Interviewer: The starting design is a nanobody against a bacterial plasmid stabilization system protein.

The target sequence is MVIWTKSAEADLRGIHDFISHNSKFYAKRVVQDIREKSDKLEIHPFIGRVVAEIGDNSIREISIYSYRIIYQLTEQQTFILTIAHKRQSLTL

The nanobody sequence is QLQLVESGGGLVQAGGSMRLSCAASGTISNYFMGWHRQAPGKQRELVAKIYKKIKVYDDSVKGRFTISRDNTKNTVYLQMNSLKVEDTAVYYCAADDVGSGDGDYWGQGTQVTVSS

Here is the predicted structure of the unmutated complex.
Amino acid sequence: MVIWTKSAEADLRGIHDFISHNSKFYAKRVVQDIREKSDKLEIHPFIGRVVAEIGDNSIREISIYSYRIIYQLTEQQTFILTIAHKRQSLTL
Amino acid sequence: QLQLVESGGGLVQAGGSMRLSCAASGTISNYFMGWHRQAPGKQRELVAKIYKKIKVYDDSVKGRFTISRDNTKNTVYLQMNSLKVEDTAVYYCAADDVGSGDGDYWGQGTQVTVSS
């Protein structure tokens, strides 16, 4: 089961709003694509790679467009933690 | 029911530094903790957030602000350096329960005013 944190939902809303300045149609397409790619993690939770800068095997990422979808695996669930643009800092 | 109390705000001159604290009434280790701010006439915006070793910053504060946490004290900090007048806002602490996906919790906010 894929669970979105409120923080990740807010990230997605921010992405939509940013892109909507140029095209609301494209903003909706990008948001839909991010959700669809994230939904695949229910079936294929290990398809992402471990986030190198964190070094925690349970925290992984998949990419779509210029975005990184950062997620965490537990024994029972997959949590979408945050969606970061490749230019945004993920720091330790 | 997690309660959050911000402290450390006040008046500071541009170029100065200030540290905000957010004390939580319970364990924060499984929360995505964050600082948001709302300037007059603007919408509330994310400043920084932290979960375990993951830190995310808004581009406008990158390199100037540092978020950190102390799980043993259930406290989150925002170190703000090189403050600018545009950093003037009410700063809110927020907590998003990663495990449940259900509650988010907010503090009452603390005013930060940066004078030129």
């Amino acid at each position: 089961m894929v669970i979105w944190t409120k923080s990740a939902e807010a990230d997605l809303r921010g992405i939509h709003d940013f892109i909507s300045h140029n095209s609301k149609f494209y903003a909706k397409r990008v948001v839909q694509d991010i959700r669809e790619k994230s939904d695949k993690l229910e079936i294929h939770p290990f398809i992402g790679r471990v986030v190198a800068e964190i070094g925690d095997n349970s925290i992984r990422e998949i990419s779509i467009y210029s975005y990184r979808i950062i997620y965490q695996l537990t024994e029972q669930q997959t949590f979408i933690l945050t969606i970061a643009h490749k230019r945004q800092s993920l720091t330790l | 029911q997690l309660q959050l109390v911000e402290s450390g705000g006040g008046l500071v001159q541009a170029g100065g530094s200030m540290r905000l604290s957010c004390a939580a009434s319970g364990t924060i280790s499984n929360y995505f903790m964050g600082w948001h701010r709302q300037a007059p006439g603007k919408q509330r915006e994310l400043v920084a957030k932290i979960y375990k070793k993951i830190k995310v910053y808004d581009d406008s504060v990158k390199g100037r602000f540092t978020i950190s946490r102390d799980n043993t004290k259930n406290t989150v900090y925002l170190q703000m350096n090189s403050l600018k007048v545009e950093d003037t806002a009410v700063y809110y602490c927020a907590a998003d329960d990663v495990g449940s996906g259900d509650g988010d919790y907010w503090g009452q906010g603390t005013q930060v005013t940066v004078s030129s």

How does it sit on the target?

Designer: Nothing here is measured: the structures and all effects on binding are computed predictions. Numbering runs sequentially along each chain, with no antibody scheme. The nanobody's CDR3 loop lies against an early target helix, with D96 and D104 at target K6, and V98 against target T5 and L81. In CDR1, F32 rests on target S7, L81 and T82. In CDR2, K49 forms a salt bridge with target D11, I54 meets target I54 and I59, and K55 lies along the target's last strand.

Interviewer: What does K55L/D96N do?

Designer: Predicted affinity rises, and this variant becomes the baseline, the design that subsequent mutations build on. Leucine keeps lysine's backbone hydrogen bond to target T91 and its packing against T91 and L92. N96 gives up aspartate's hydrogen bonds to the backbone of target K6 and S7, but the binder's D97 backbone takes over that bonding. The gain could come from either mutation or both.

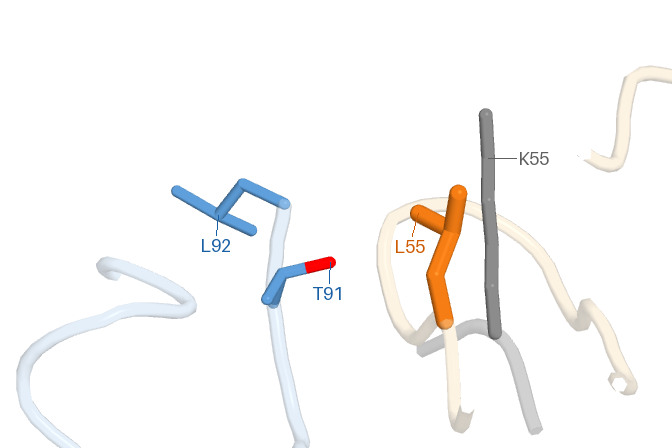
K55L beside target T91 and L92, with the old side chain gray, the new one orange and target residues blue. In every panel, a dashed line is a polar contact in that particular model; a bond that most other predictions lack is treated as absent in the text.

Interviewer: What about F32T/G103Y?

Designer: Predicted affinity falls sharply. In the baseline, F32 lies against target S7 and T82, while G103 in CDR3 grazes target K6. The variant has no reliable placement. Threonine may fill too little space, or tyrosine may crowd the loop, but their effects cannot be separated.

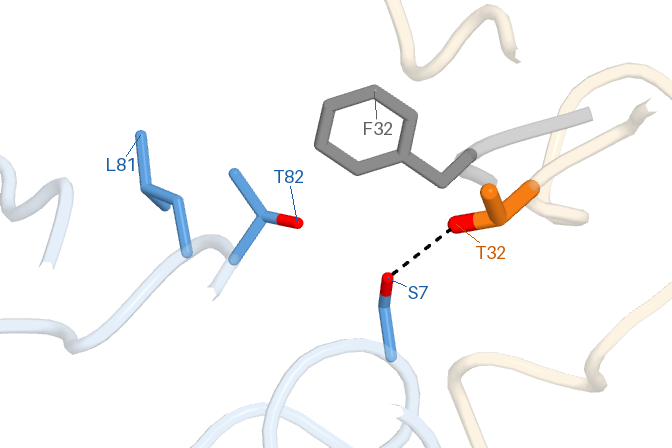
F32T with target S7, L81 and T82.

Interviewer: And V98R, in CDR3?

Designer: The modelled interface deteriorates badly. Valine lightly touches target T5, S7, F79 and L81, whereas with arginine the binding arrangement becomes uncertain. A long, charged side chain probably suits this partly hydrophobic spot poorly.

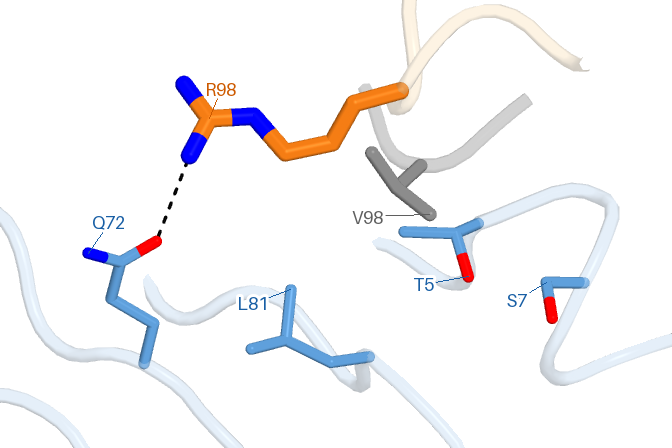
V98R with target T5, S7, Q72 and L81.

Interviewer: How does F32Q fare?

Designer: Predicted affinity is about the same, so the baseline keeps phenylalanine. Glutamine still meets target S7 but no longer packs against T82. Binder D97 loses its backbone bonds to the target helix, while binder V56 and D59 gain contacts with target L90 and Q88, respectively. Those shifts may offset each other, and an aromatic ring seems not to be essential here.

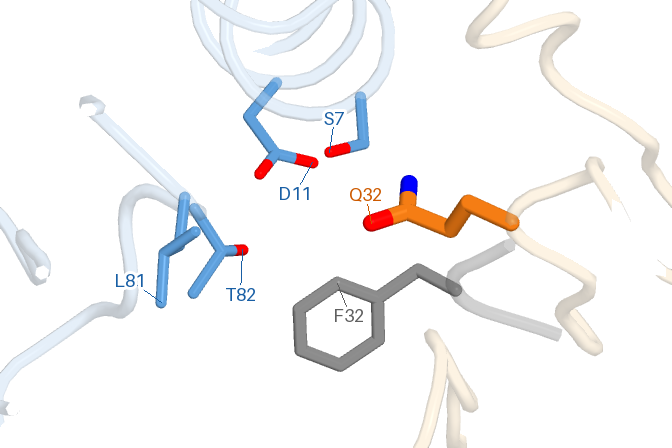
F32Q among target S7, D11, L81 and T82.

Interviewer: What happens with D104P, near the end of CDR3?

Designer: The modelled interface holds roughly level, and the mutation is not kept. In the baseline, D104 makes a salt bridge with target R13. Proline has no lasting contact, but binder G99 gains a backbone hydrogen bond with target K6. Either that compensates, or the salt bridge contributes little.

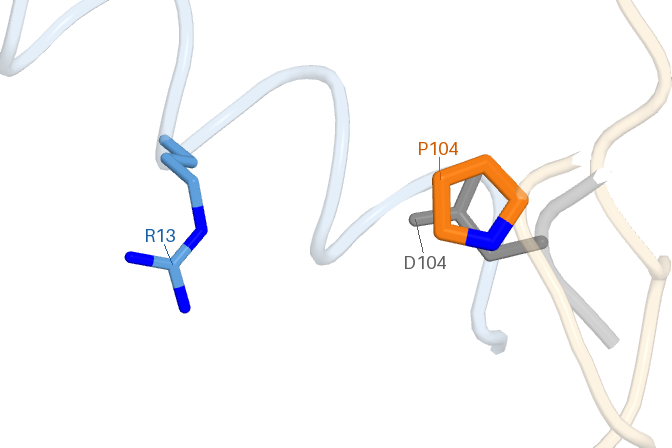
D104P beside target R13.

Interviewer: Back in CDR2, what does L55F do?

Designer: Predicted affinity hardly moves, and leucine stays. Phenylalanine makes the same backbone bond to target T91 and rests on T91 and L92, while binder I54 picks up contact with target I59. Backbone pairing can accommodate different side chains, which may explain the tolerance.

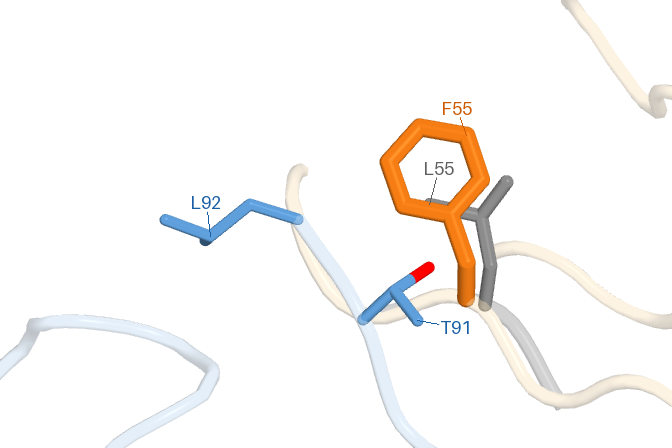
L55F beside target T91 and L92.

Interviewer: And D97G, in CDR3?

Designer: The modelled interface improves, making this the baseline. Glycine gives up aspartate's packing against target K6 but retains the backbone bonds to K6 and S7. Binder F32 also gains contact with target L81, and binder I54 with target I59. An acid beside a lysine might look worth keeping, yet glycine's flexibility may matter more, letting the loop settle against the helix.

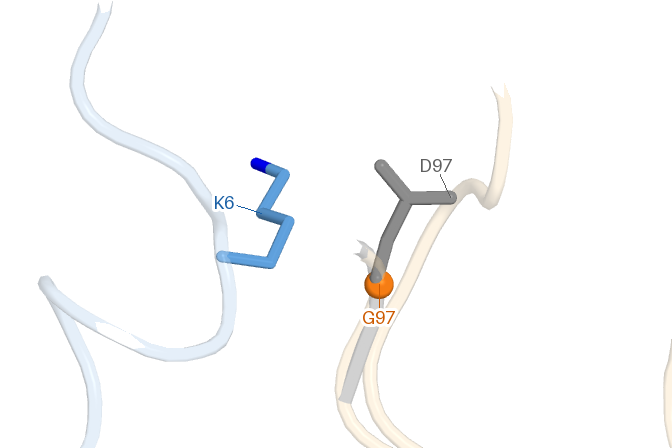
D97G beside target K6.

Interviewer: What comes of F32W/L55M?

Designer: There is a large fall in predicted affinity. Beforehand, F32 sits against target S7, L81 and T82, and L55 bonds to the backbone of target T91 and touches L92. Afterwards, no placement is dependable. Since position 55 accepts other side chains, tryptophan's bulk is the likelier cause, though no variant isolates it.

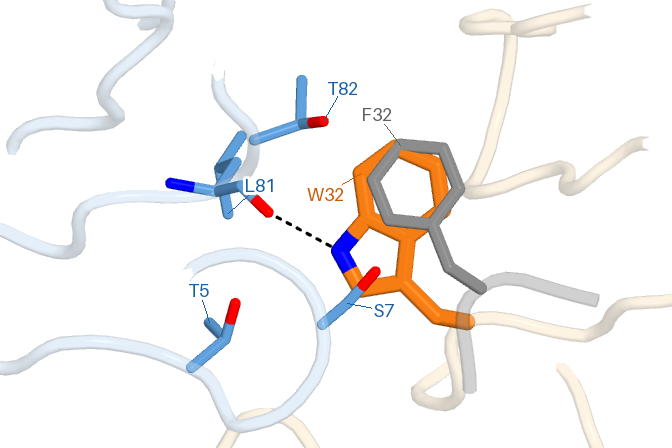
F32W with target T5, S7, L81 and T82.

Interviewer: What about D102S?

Designer: It leaves predicted affinity essentially unchanged and is not carried forward. This CDR3 aspartate only brushes target K6, and serine makes no persistent contact, so the charge here appears to matter little.

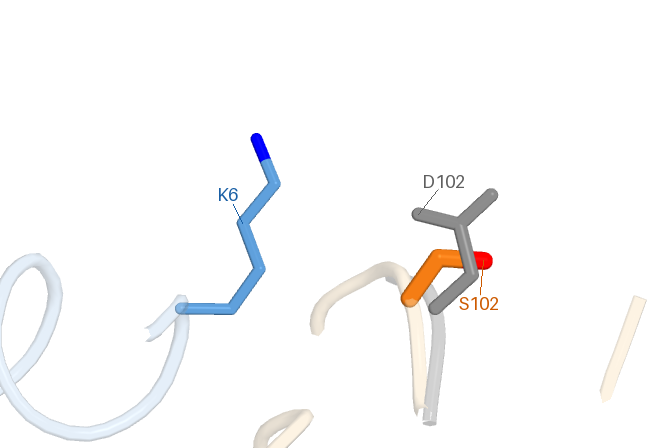
D102S near target K6.

Interviewer: How does V98I compare with the baseline?

Designer: Predicted affinity falls steeply. Valine makes glancing contact with target T5, S7 and L81, while isoleucine presses against T5. Binder K49 gains a hydrogen bond to target S7, but G97 loses its backbone bond to that serine. Binder D104 also loses its salt bridge to target R13, and framework Q43 its contact with target H21. An extra methyl group may be enough to shift the loop. Together with V98R, this suggests there is little spare room.

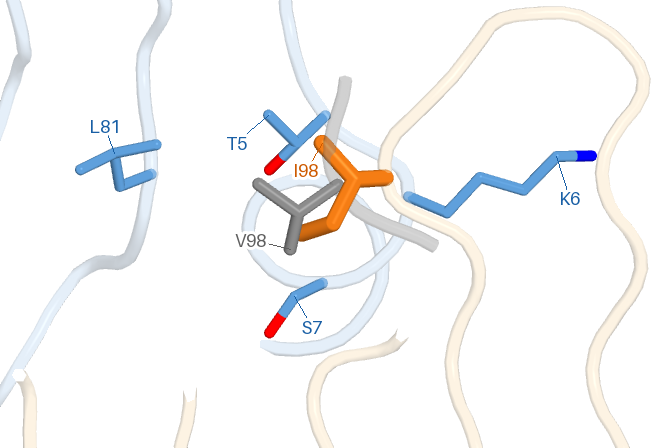
V98I with target T5, K6, S7 and L81.

Interviewer: What does N30D do in CDR1?

Designer: Predicted affinity rises, and D30 joins the baseline. Neither asparagine nor aspartate holds a steady contact with the target. The added contact is elsewhere, between binder D59 and target Q88. Longer-range attraction to the target's basic residues is possible, but the contacts offer no direct explanation.

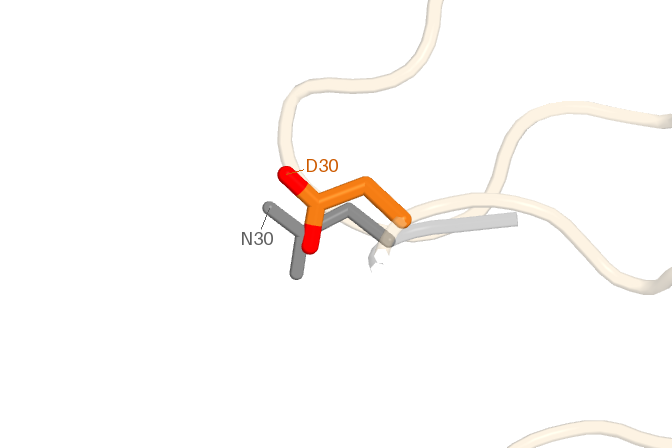
N30D, with no target residue close enough to draw.

Interviewer: And G97L/G101R, both in CDR3?

Designer: The modelled interface deteriorates severely. Baseline G97 bonds to the backbone of target K6 and S7, and G101 skims K6. The variant cannot be placed with confidence. Leucine might disturb the loop's shape, and arginine might repel the target lysine, but the pair does not reveal which matters.

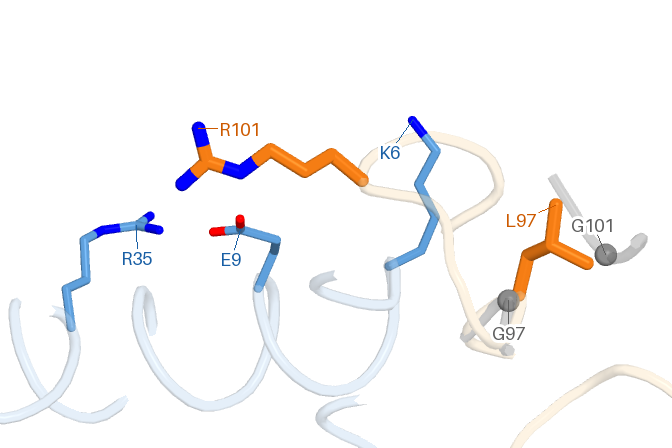
G97L/G101R laid onto the earlier design's pose, with target K6, E9 and R35.

Interviewer: What about G97Q alone?

Designer: Predicted affinity falls a long way. Glycine's backbone pairing with target K6 and S7 gives way to an uncertain arrangement, so there are no new contacts to trust. Changing this position alone is enough to do harm, perhaps by altering the conformations the loop prefers.

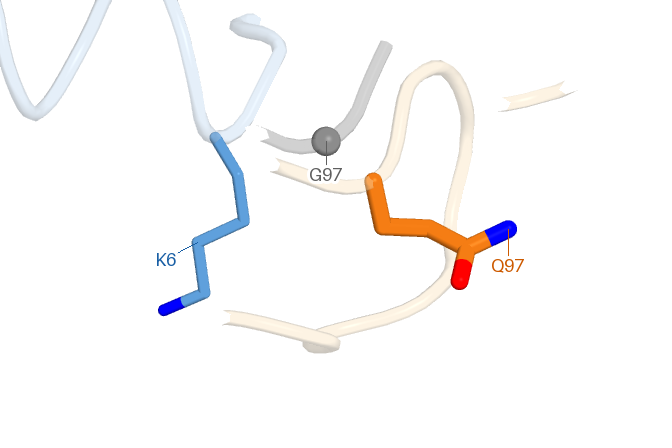
G97Q beside target K6.

Interviewer: What happens with K52E, in CDR2?

Designer: Predicted affinity rises greatly, and the variant becomes the baseline. Neither side chain touches the target consistently, and binder I54 even loses its packing against target I54, so contacts do not account for the gain. Like N30D, the mutation makes the binder more negative, which may improve its electrostatic fit to the target. It might also ease repulsion among the CDR2 lysines.

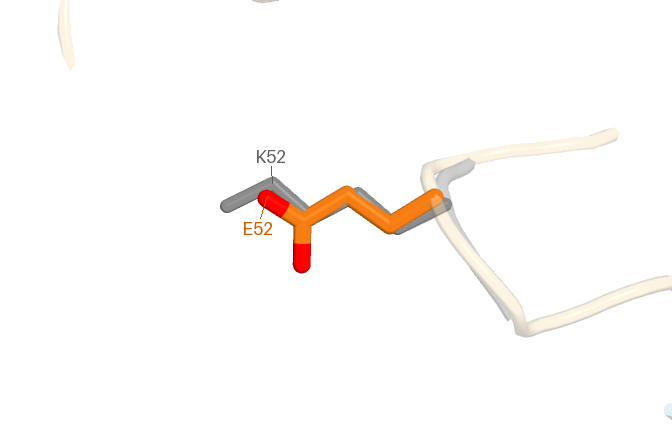
K52E, with no target residue near enough to show.

Interviewer: Further along CDR2, what about V56I?

Designer: The modelled interface deteriorates. Valine nestles against target Q88 and L90, whereas isoleucine keeps only L90. Nearby, contact with target I54 passes from binder K53 to binder I54. The larger side chain may nudge this segment out of its preferred fit along the target strand.

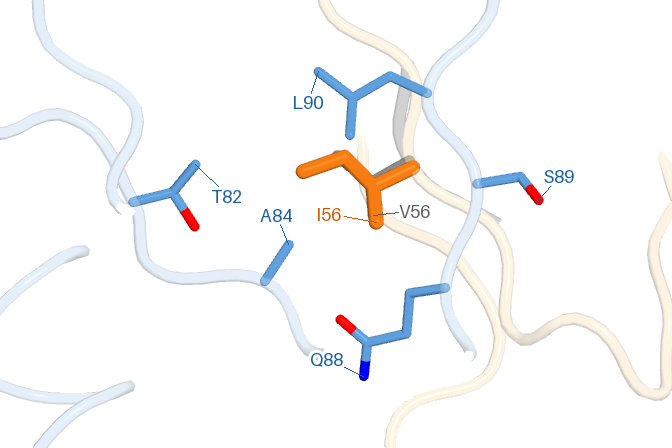
V56I with target T82, A84, Q88, S89 and L90.

Interviewer: And D58E?

Designer: Predicted affinity falls. Both acids, at the end of CDR2, only graze target R87 and Q88, so the contacts leave the loss unexplained. With charge unchanged, side-chain length or local backbone preference may be responsible.

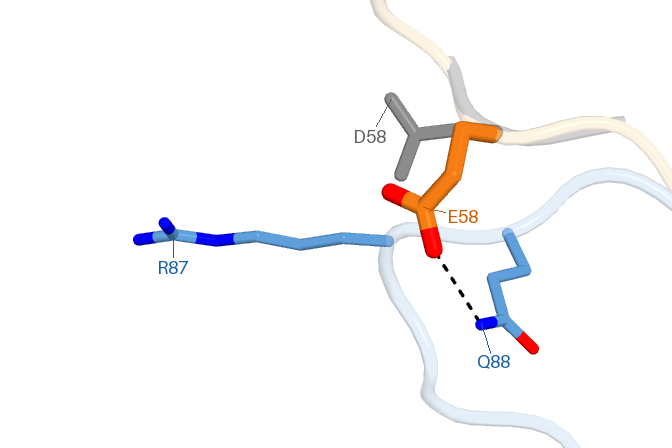
D58E near target R87 and Q88.

Interviewer: How does Y57S/G97Y fare?

Designer: The modelled interface deteriorates with this pair. In CDR2, serine keeps the backbone bond to target S89 but loses tyrosine's packing against T91, and binder L55 stops packing against target T91 and L92. In CDR3, Y97 retains the backbone bonds to target K6 and S7 and adds packing against K6, to which binder G99 also bonds. A large residue can therefore fit at 97, so bulk alone cannot explain G97Q. The lost strand packing is a plausible cause here, though neither mutation is isolated.

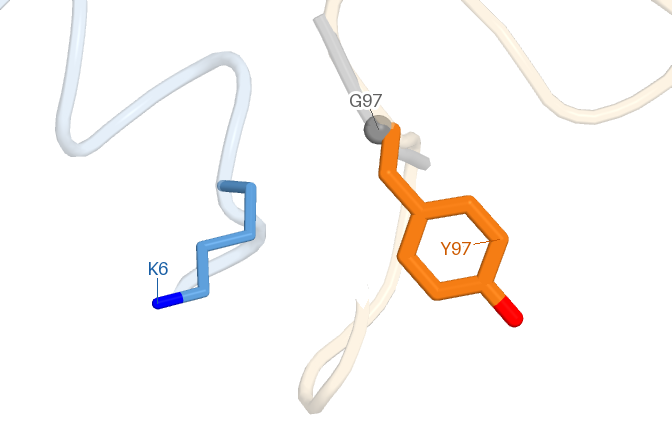
G97Y beside target K6.

Interviewer: Which design comes out best overall?

Designer: The one carrying N30D/K52E/K55L/D96N/D97G. Its predicted affinity is far above that of the starting design, and its interface is modelled with confidence.

Its sequence is QLQLVESGGGLVQAGGSMRLSCAASGTISDYFMGWHRQAPGKQRELVAKIYEKILVYDDSVKGRFTISRDNTKNTVYLQMNSLKVEDTAVYYCAANGVGSGDGDYWGQGTQVTVSS

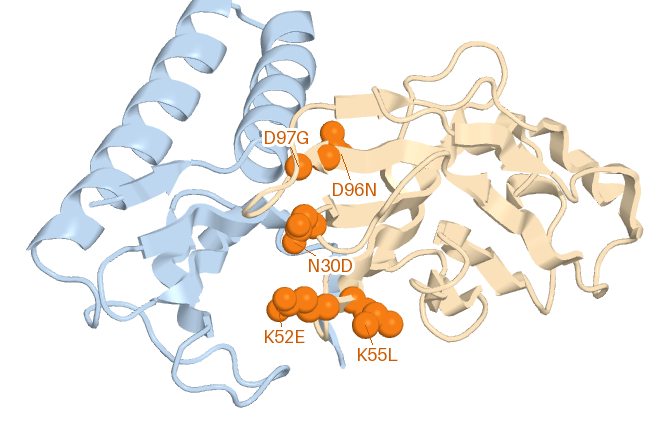
The whole final complex, with the target pale blue, the binder pale orange and side chains that differ from the start as orange spheres.

Interviewer: What does this target want from a binder?

Designer: The predictions favor backbone pairing supported by closely fitted side chains. Along the target's last strand and the loop before it, binder L55, Y57 and D59 bond to the backbone of target T91, S89 and R87. Leucine or phenylalanine serves at 55, valine is preferred at 56, and tyrosine at 57 supplies packing. At the target's early helix, they favor glycine at binder position 97, bonding to target K6 and S7, flanked by N96 and a compact V98.

Between those regions, binder F32 covers target S7, L81 and T82, although glutamine is tolerated. Binder K49, K53 and D104 form salt bridges with target D11, D56 and R13, the last apparently dispensable. Acidic residues are favored at binder positions 30 and 52 despite making no steady contact.

The predictions argue against enlarging binder V56, D58 or V98, even conservatively, and against glutamine at 97. Threonine or tryptophan at 32, serine at 57, and leucine or tyrosine at 97 also call for caution, though each appears only alongside another mutation.